The target is a tail assembly chaperone protein, or possibly one domain of it. Its binding site is largely helical, with hydrophobic side chains alongside several charged ones, and the binder is a helical minibinder of 79 residues. All complexes described here are models, and the binding outcomes are predicted from them rather than measured.

The target sequence is: MMNINVNGKEYKVEFSFGAAEHKEIVRKMFSVVNGSYLLAQTDKSVAQASFDGLANMTADVPEICILAIYAGCIDNNPVTMDEAKELTRAYITEKRKTDKSYGYRTLFEEIKKAMEDDGFFELSGITAMLEEMANNVEEATQEQKKPTVVPQDHKKKQTSTK

The starting design is: NIQIDALSLKVEVMVQFISNRLLVYFMINVLHWNAYQIREEDNAPELLQEFFDNVIELFSKKDQKRLRKVVDRLKKKLQ

Predicted complex (target, then binder):
């Protein structure tokens, strides 16, 4: 949970049922944590593709922050998207009075911590899905205890042995 | 290798956006994707190991243990 105080009003931003039921923020946070931004493919060079992925993440951070503030207000202080945007701007403006390096990346870190503290990733099913994906791959790898390449032994046994 | 360095840099940045308890799952997914992408390469096991060596220190000692097991299994599959 995080508290945002703007123009004498307190907004309790809580990442509980309202946020966990919000399709767009759940999808966005899943994309962040599943590696989608790293795995974007382009026809550019590998170096250029790397910077494109980071550029995409950077470009999405403000949108994610605003959406998260919107979704985090659902349970306690419902707002419109326009209000969430203005609330987010006012919060950042206040923070910048004492920290000129404060911006959307810094706010993202605060939101990430609030989401973790509130159990958002568990409640939304993101943690369960990531864990299930990881466990299924590990189990499949363990069950393949022999090489995946079929040995030539069948053909060699036909023509000769050893 | 330029491809390994580029992916390693992406991982270094992205771990800053991800909750600590989800980092191991994030990295397992990245390792499997990378192994799939390089599966046709003659030296795929070595490429996977090199990528892992570049980023392993970003993770906790507990997570490193699990991730090494994943890398070892993927390397066998790539042979």
């Amino acid at each position: 949970m995080m508290n945002i105080n703007v123009n004498g009003k307190e907004y309790k931003v809580e990442f509980s049922f309202g946020a966990a039921e919000h399709k767009e923020i759940v999808r966005k946070m899943f994309s962040v944590v599943n590696g989608s931004y790293l795995l974007a493919q382009t026809d550019k060079s590998v170096a250029q593709a790397s910077f494109d992925g980071l550029a995409n993440m950077t470009a999405d951070v403000p949108e994610i922050c605003i959406l998260a503030i919107y979704a985090g207000c659902i349970d306690n202080n419902p707002v419109t998207m326009d209000e969430a945007k203005e609330l987010t701007r006012a919060y950042i403006t206040e923070k910048r009075k004492t920290d000129k390096s404060y911006g959307y990346r810094t706010l993202f870190e605060e939101i990430k911590k609030a989401m973790e503290d509130d159990g958002f990733f568990e409640l939304s099913g993101i943690t369960a899905m990531l864990e299930e994906m990881a466990n299924n791959v590990e189990e499949a790898t363990q069950e393949q205890k022999k090489p995946t390449v079929v040995p030539q032994d069948h053909k060699k046994k036909q023509t000769s042995t050893k | 290798n330029i491809q390994i360095d580029a992916l390693s840099l992406k991982v270094e940045v992205m771990v800053q956006f991800i909750s600590n308890r989800l980092l191991v799952y994030f990295m397992i997914n990245v390792l499997h994707w990378n192994a799939y992408q390089i599966r046709e390469e003659d030296n795929a096991p070595e490429l996977l190991q090199e990528f892992f060596d570049n980023v392993i220190e970003l993770f906790s000692k507990k997570d490193q243990k699990r991730l090494r097991k994943v890398v070892d299994r993927l390397k066998k599959k790539l042979q």

The first step makes the change p.Arg21Lys in the binder's second helix, where the arginine forms a salt bridge with target Glu122 and a hydrogen bond to the backbone of Glu116. Predicted binding is about the same, and the starting design stays. The lysine only grazes Glu122, and binder Phe17 loses touch with target Val61, which suggests that the arginine's polar contacts add little.

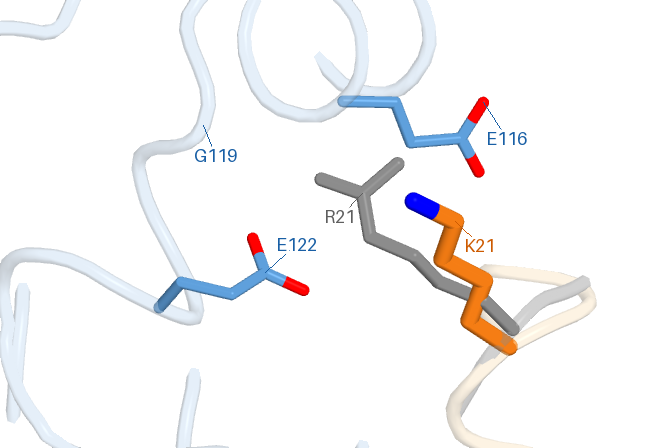
The change p.Arg21Lys, with the old side chain in gray, the new one in orange, and target Glu116, Gly119 and Glu122 in blue. In every panel, a dashed line is a polar contact in that particular model; the text follows the consensus of the predictions, so the two can differ.

Next comes p.Phe17Ile in the first helix, where the phenylalanine lies against target Met57, Val61, Arg105 and Phe108. This variant is predicted to bind much more weakly and is set aside. It cannot be placed reliably on the target, so its contacts are unknown. A short, β-branched side chain is probably a poor substitute for the broad ring.

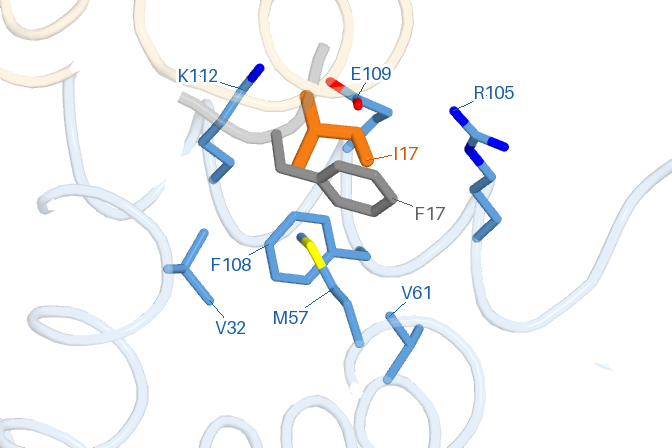
The change p.Phe17Ile among target Met57, Val61, Arg105 and Phe108.

In the second helix, p.Leu22Tyr replaces a leucine that rests on target Val33, Phe121, Thr127 and Leu130. The prediction is weaker binding, so leucine remains. Tyrosine keeps Val33, Phe121 and Thr127 and hydrogen bonds to the threonine, but gives up Leu130. The new bond may not repay the cost of putting a hydroxyl group in mostly nonpolar surroundings.

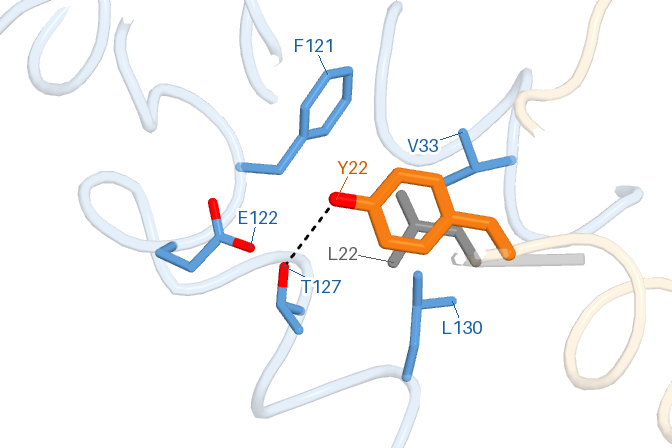
Target Val33, Phe121, Thr127 and Leu130 around p.Leu22Tyr.

The step p.Arg21Pro/p.Phe26Tyr alters both the arginine that reaches target Glu116 and Glu122 and a phenylalanine of the same helix that meets target Gly35 and Leu38. The pair is predicted to bind far more weakly and is dropped. No dependable arrangement of the complex emerges. Proline could disturb the helix, or the added hydroxyl could fit badly, but the two effects cannot be separated.

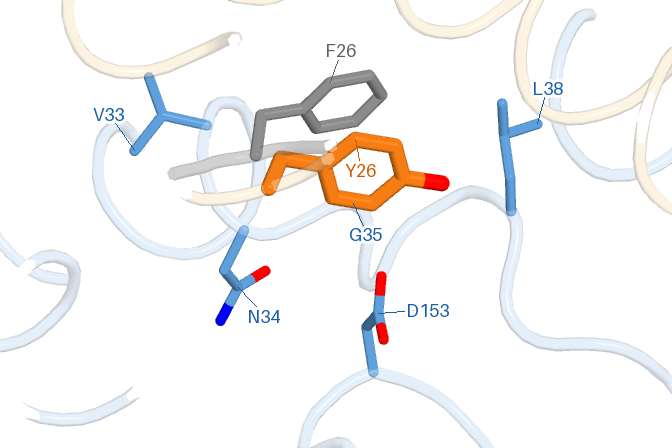
The change p.Phe26Tyr near target Asn34, Gly35 and Leu38.

With p.Ile18Leu/p.Tyr25Phe, the changes fall on a loop isoleucine touching target Val33 and a second-helix tyrosine lying over target Leu130 and Glu131. Predicted binding weakens greatly, and neither change is kept. The binder's position on the target becomes uncertain. Both substitutions are conservative, so the branching of the isoleucine, the hydroxyl of the tyrosine, or both may matter.

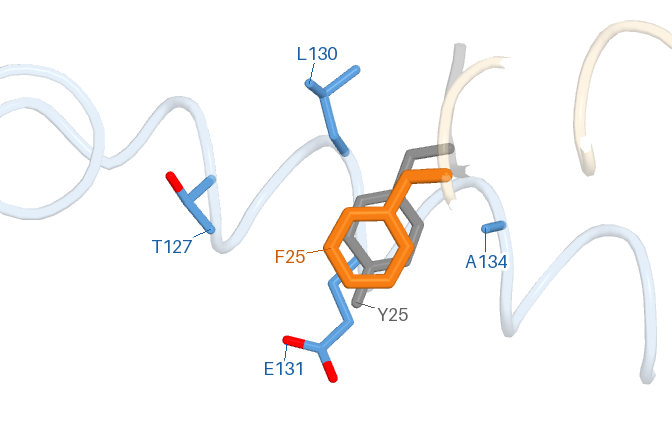
The change p.Tyr25Phe beside target Leu130, Glu131 and Ala134.

In the loop between the first two helices, p.Ser19Pro replaces a serine that contacts target Glu116. The variant is predicted to bind much more tightly and becomes the best design so far. Proline retains Glu116 and adds target Lys112 and Phe121, while binder Leu7 and Val30 both come against target Leu38. The ring probably supplies nonpolar surface, and by restricting the backbone it may hold the flanking helices in a suitable orientation.

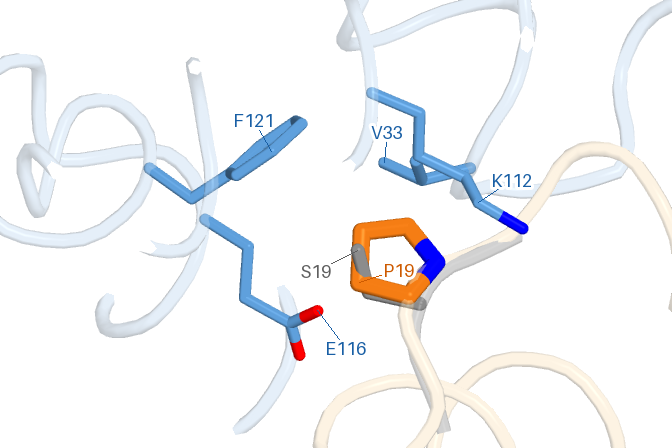
Target Lys112, Glu116 and Phe121 around p.Ser19Pro.

On this background, p.Gln3Met changes a glutamine early in the first helix that leans on target Val46. The prediction hardly moves, and glutamine is retained. Methionine touches the same valine, while binder Leu7 loses target Leu38. Greater hydrophobicity seems to offer little here when it reaches no new partner.

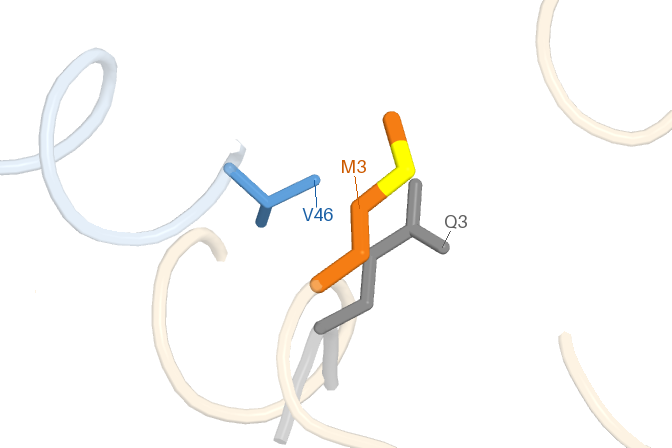
The change p.Gln3Met next to target Val46.

The change p.Phe17Leu returns to the ring that spans target Met57, Val61, Arg105 and Phe108. This design is predicted to bind more weakly than the best design so far and is not taken forward. Leucine holds all of these except Val61, and binder Leu7 and Val30 part from target Leu38. The loss is milder than with isoleucine, though on a different background, perhaps because leucine branches at the same carbon as phenylalanine and fills more of its space.

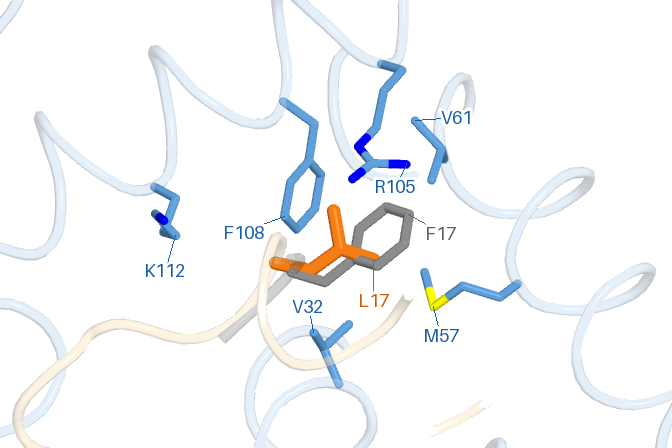
Target Met57, Val61, Arg105 and Phe108 around p.Phe17Leu.

In p.Phe17Gln/p.Gln37His, the same phenylalanine is replaced along with a second-helix glutamine that only brushes target Gln41. Much weaker binding is predicted, and both changes are discarded. Binder Gln17 keeps only target Met57 and Phe108, and His37 finds no lasting partner. A polar amide on this hydrophobic patch is the likelier cause, given the other variants at position 17, although the histidine may contribute.

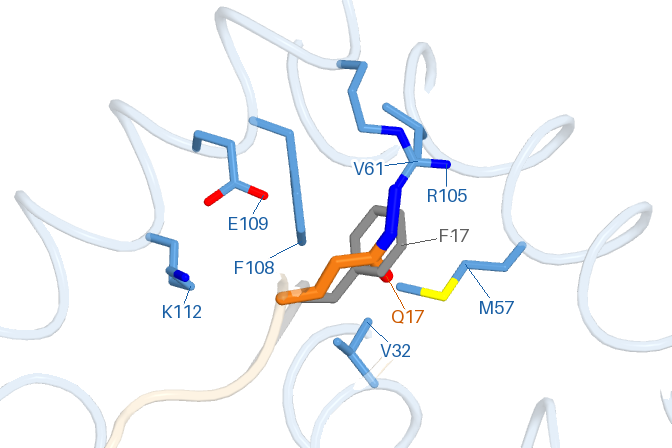
The change p.Phe17Gln with target Met57, Val61, Arg105 and Phe108.

The next step, p.Phe26Val, exchanges the second-helix ring that sits against target Gly35 and Leu38. The variant is predicted to bind far more weakly, so phenylalanine stays. Valine touches only target Asn34, and the first helix loses contacts with target Tyr37, Leu38 and Leu54, despite some gains around the interface. Glycine has no side chain, so it plausibly leaves a hollow that a large ring can reach into and valine cannot.

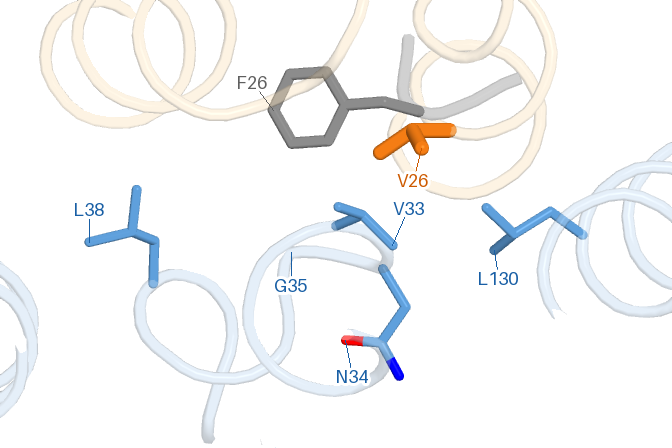
Target Asn34, Gly35 and Leu38 around p.Phe26Val.

At the neighboring position, p.Tyr25Val replaces the tyrosine covering target Leu130 and Glu131. Binding is predicted to be weaker, and the change is left behind. Valine touches the same residues, so the contacts do not explain the result. It does lack the hydroxyl, as did the earlier phenylalanine, and it offers less surface.

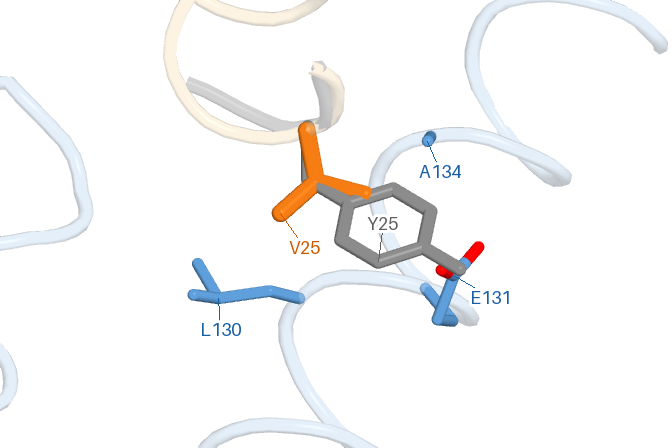
The change p.Tyr25Val facing target Leu130, Glu131 and Ala134.

The step p.Asn20Pro/p.Asn34Tyr changes two asparagines in the binder's second helix: Asn20 skims target Glu116, and Asn34 has no persistent contact with the target. The pair is predicted to bind more tightly, and both changes enter the best design so far. Neither new residue gains a firm contact, while binder Lys10 loses its hydrogen bond to the backbone of target Leu38 and binder Arg21 its salt bridge with target Glu116. The contacts therefore do not account for the gain. Proline may favor the start of the helix, but neither change is tested alone.

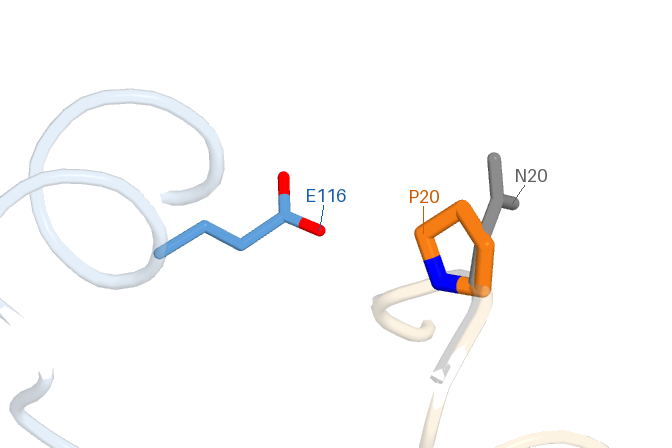
The change p.Asn20Pro near target Glu116.

Back in the first helix, p.Met14Gly replaces a methionine that now lies among target Tyr37, Leu38, Leu54 and Met57. The design is predicted to bind more weakly and is not kept. Glycine makes only a marginal contact with Leu38. Removing the side chain probably leaves a gap in the hydrophobic interface, and glycine may also loosen the helix.

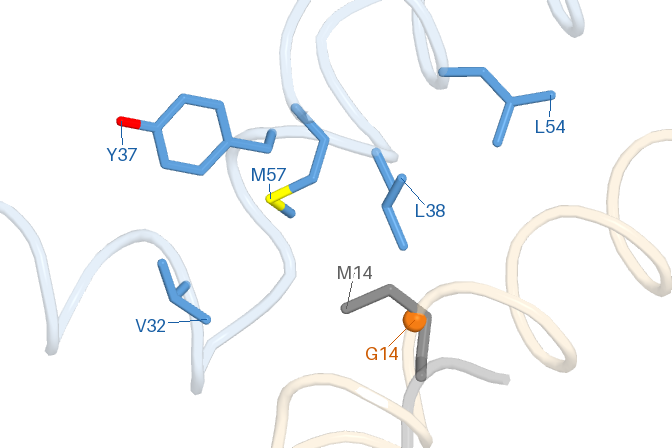
Target Tyr37, Leu38, Leu54 and Met57 around p.Met14Gly.

In the fourth helix, p.Arg66Ala changes an arginine that hydrogen bonds to target Asn135 and forms a salt bridge with Glu138. Predicted binding weakens, so arginine remains. Alanine does not engage the target, although binder His32 picks up a hydrogen bond to target Glu138 and binder Arg73 meets target Gln142. These apparently fail to make up for a long, positive side chain beside the glutamate.

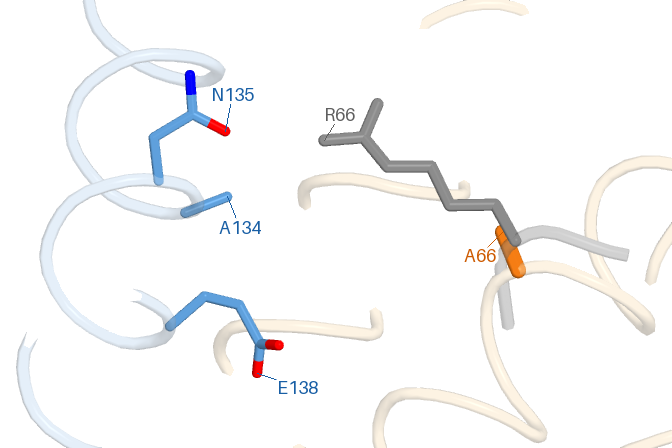
The change p.Arg66Ala opposite target Ala134, Asn135 and Glu138.

The combination p.Met14Asp/p.Ile18Tyr alters the methionine near target Leu38 and Met57 together with the loop isoleucine on target Val33. It is predicted to bind much more weakly and is rejected. The model gives no trustworthy placement for this binder. Burying a charge among nonpolar residues is likely to be costly, and tyrosine could crowd the loop, so either change or both may be responsible.

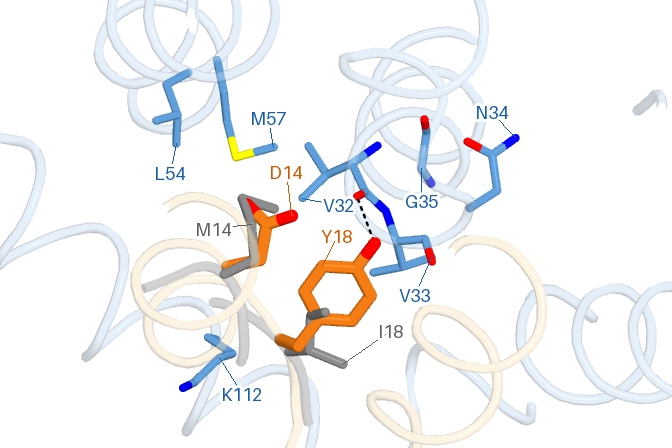
The changes p.Met14Asp/p.Ile18Tyr with target Val32, Val33, Leu54 and Met57.

The change p.Lys10Tyr replaces a first-helix lysine that runs along target Leu38 and Leu54. This variant is predicted to bind far more tightly and takes over as the best design so far. Tyrosine keeps both leucines, adds target Ser50 and Gly53, and hydrogen bonds to the backbone of Leu38. Binder Gln3 also gains hydrogen bonds to the backbone of target Val46 and Ala47, though binder Met14 loses Leu38. The ring probably suits this uncharged surface better than lysine does, while its hydroxyl still supplies a hydrogen bond.

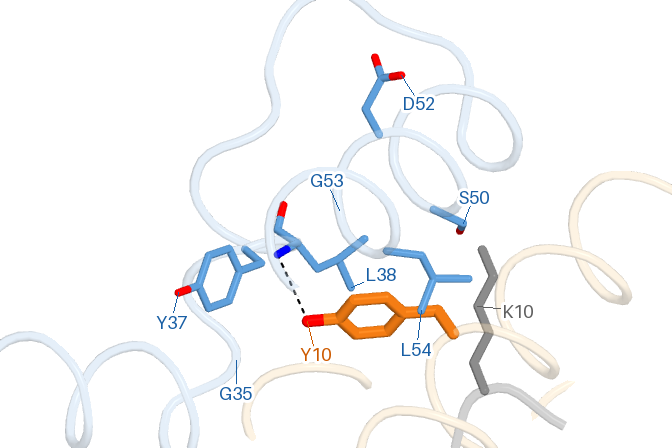
Target Leu38, Ser50, Gly53 and Leu54 around p.Lys10Tyr.

With p.Leu22Phe, the leucine among target Val33, Phe121, Thr127 and Leu130 is changed again. The variant is predicted to bind about as tightly as the best design so far, which is retained. Phenylalanine keeps the same partners, while binder Arg21 gains a salt bridge with target Glu116 and binder Tyr25 loses a hydrogen bond to target Glu131. The pocket seems to accept a ring, which points to the hydroxyl as the earlier difficulty with tyrosine.

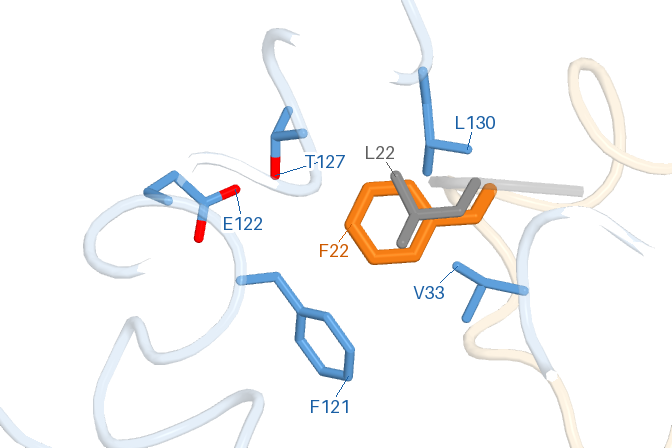
The change p.Leu22Phe among target Val33, Phe121, Thr127 and Leu130.

The best design overall carries p.Lys10Tyr/p.Ser19Pro/p.Asn20Pro/p.Asn34Tyr. It is predicted to bind much more tightly than the starting design, and its interface is modeled with confidence.

Its sequence is: NIQIDALSLYVEVMVQFIPPRLLVYFMINVLHWYAYQIREEDNAPELLQEFFDNVIELFSKKDQKRLRKVVDRLKKKLQ

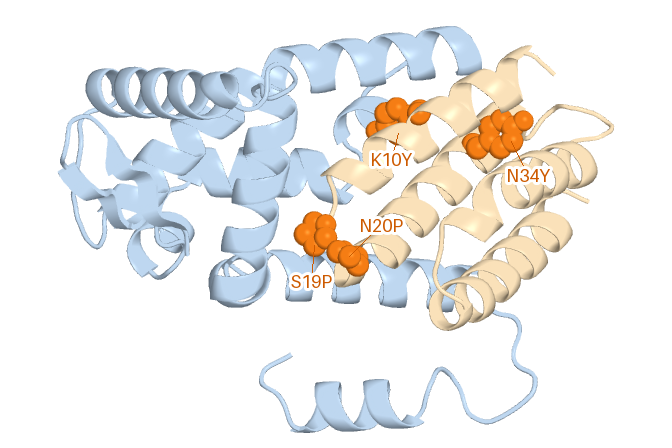
The whole final complex, with the target in pale blue, the binder in pale orange, and the side chains that differ from the start as orange spheres.

Taken together, the predictions favor a binder that covers this target's nonpolar surface with large, well-fitted side chains. In the first helix, these are a tyrosine at position 10 that bonds to the backbone of target Leu38, a methionine at 14 against target Met57, and a phenylalanine at 17 reaching target Val61 and Phe108. In the loop, proline is favored at 19, against target Lys112 and Phe121. The second helix does best with leucine or phenylalanine at 22, tyrosine at 25, and phenylalanine at 26 over target Gly35, while binder Pro20 and Tyr34 are supported only as a pair. Arginine at 66 is favored opposite target Asn135 and Glu138, whereas positions 3 and 21 tolerate methionine and lysine, respectively.

The predictions argue against smaller side chains at binder positions 14, 17, 25, 26 and 66, and against a hydroxyl-bearing ring at 22. A charge at 14, a polar residue at 17, proline at 21, phenylalanine at 25, tyrosine at 26 and replacement of Ile18 also call for caution, although each appears only alongside another change.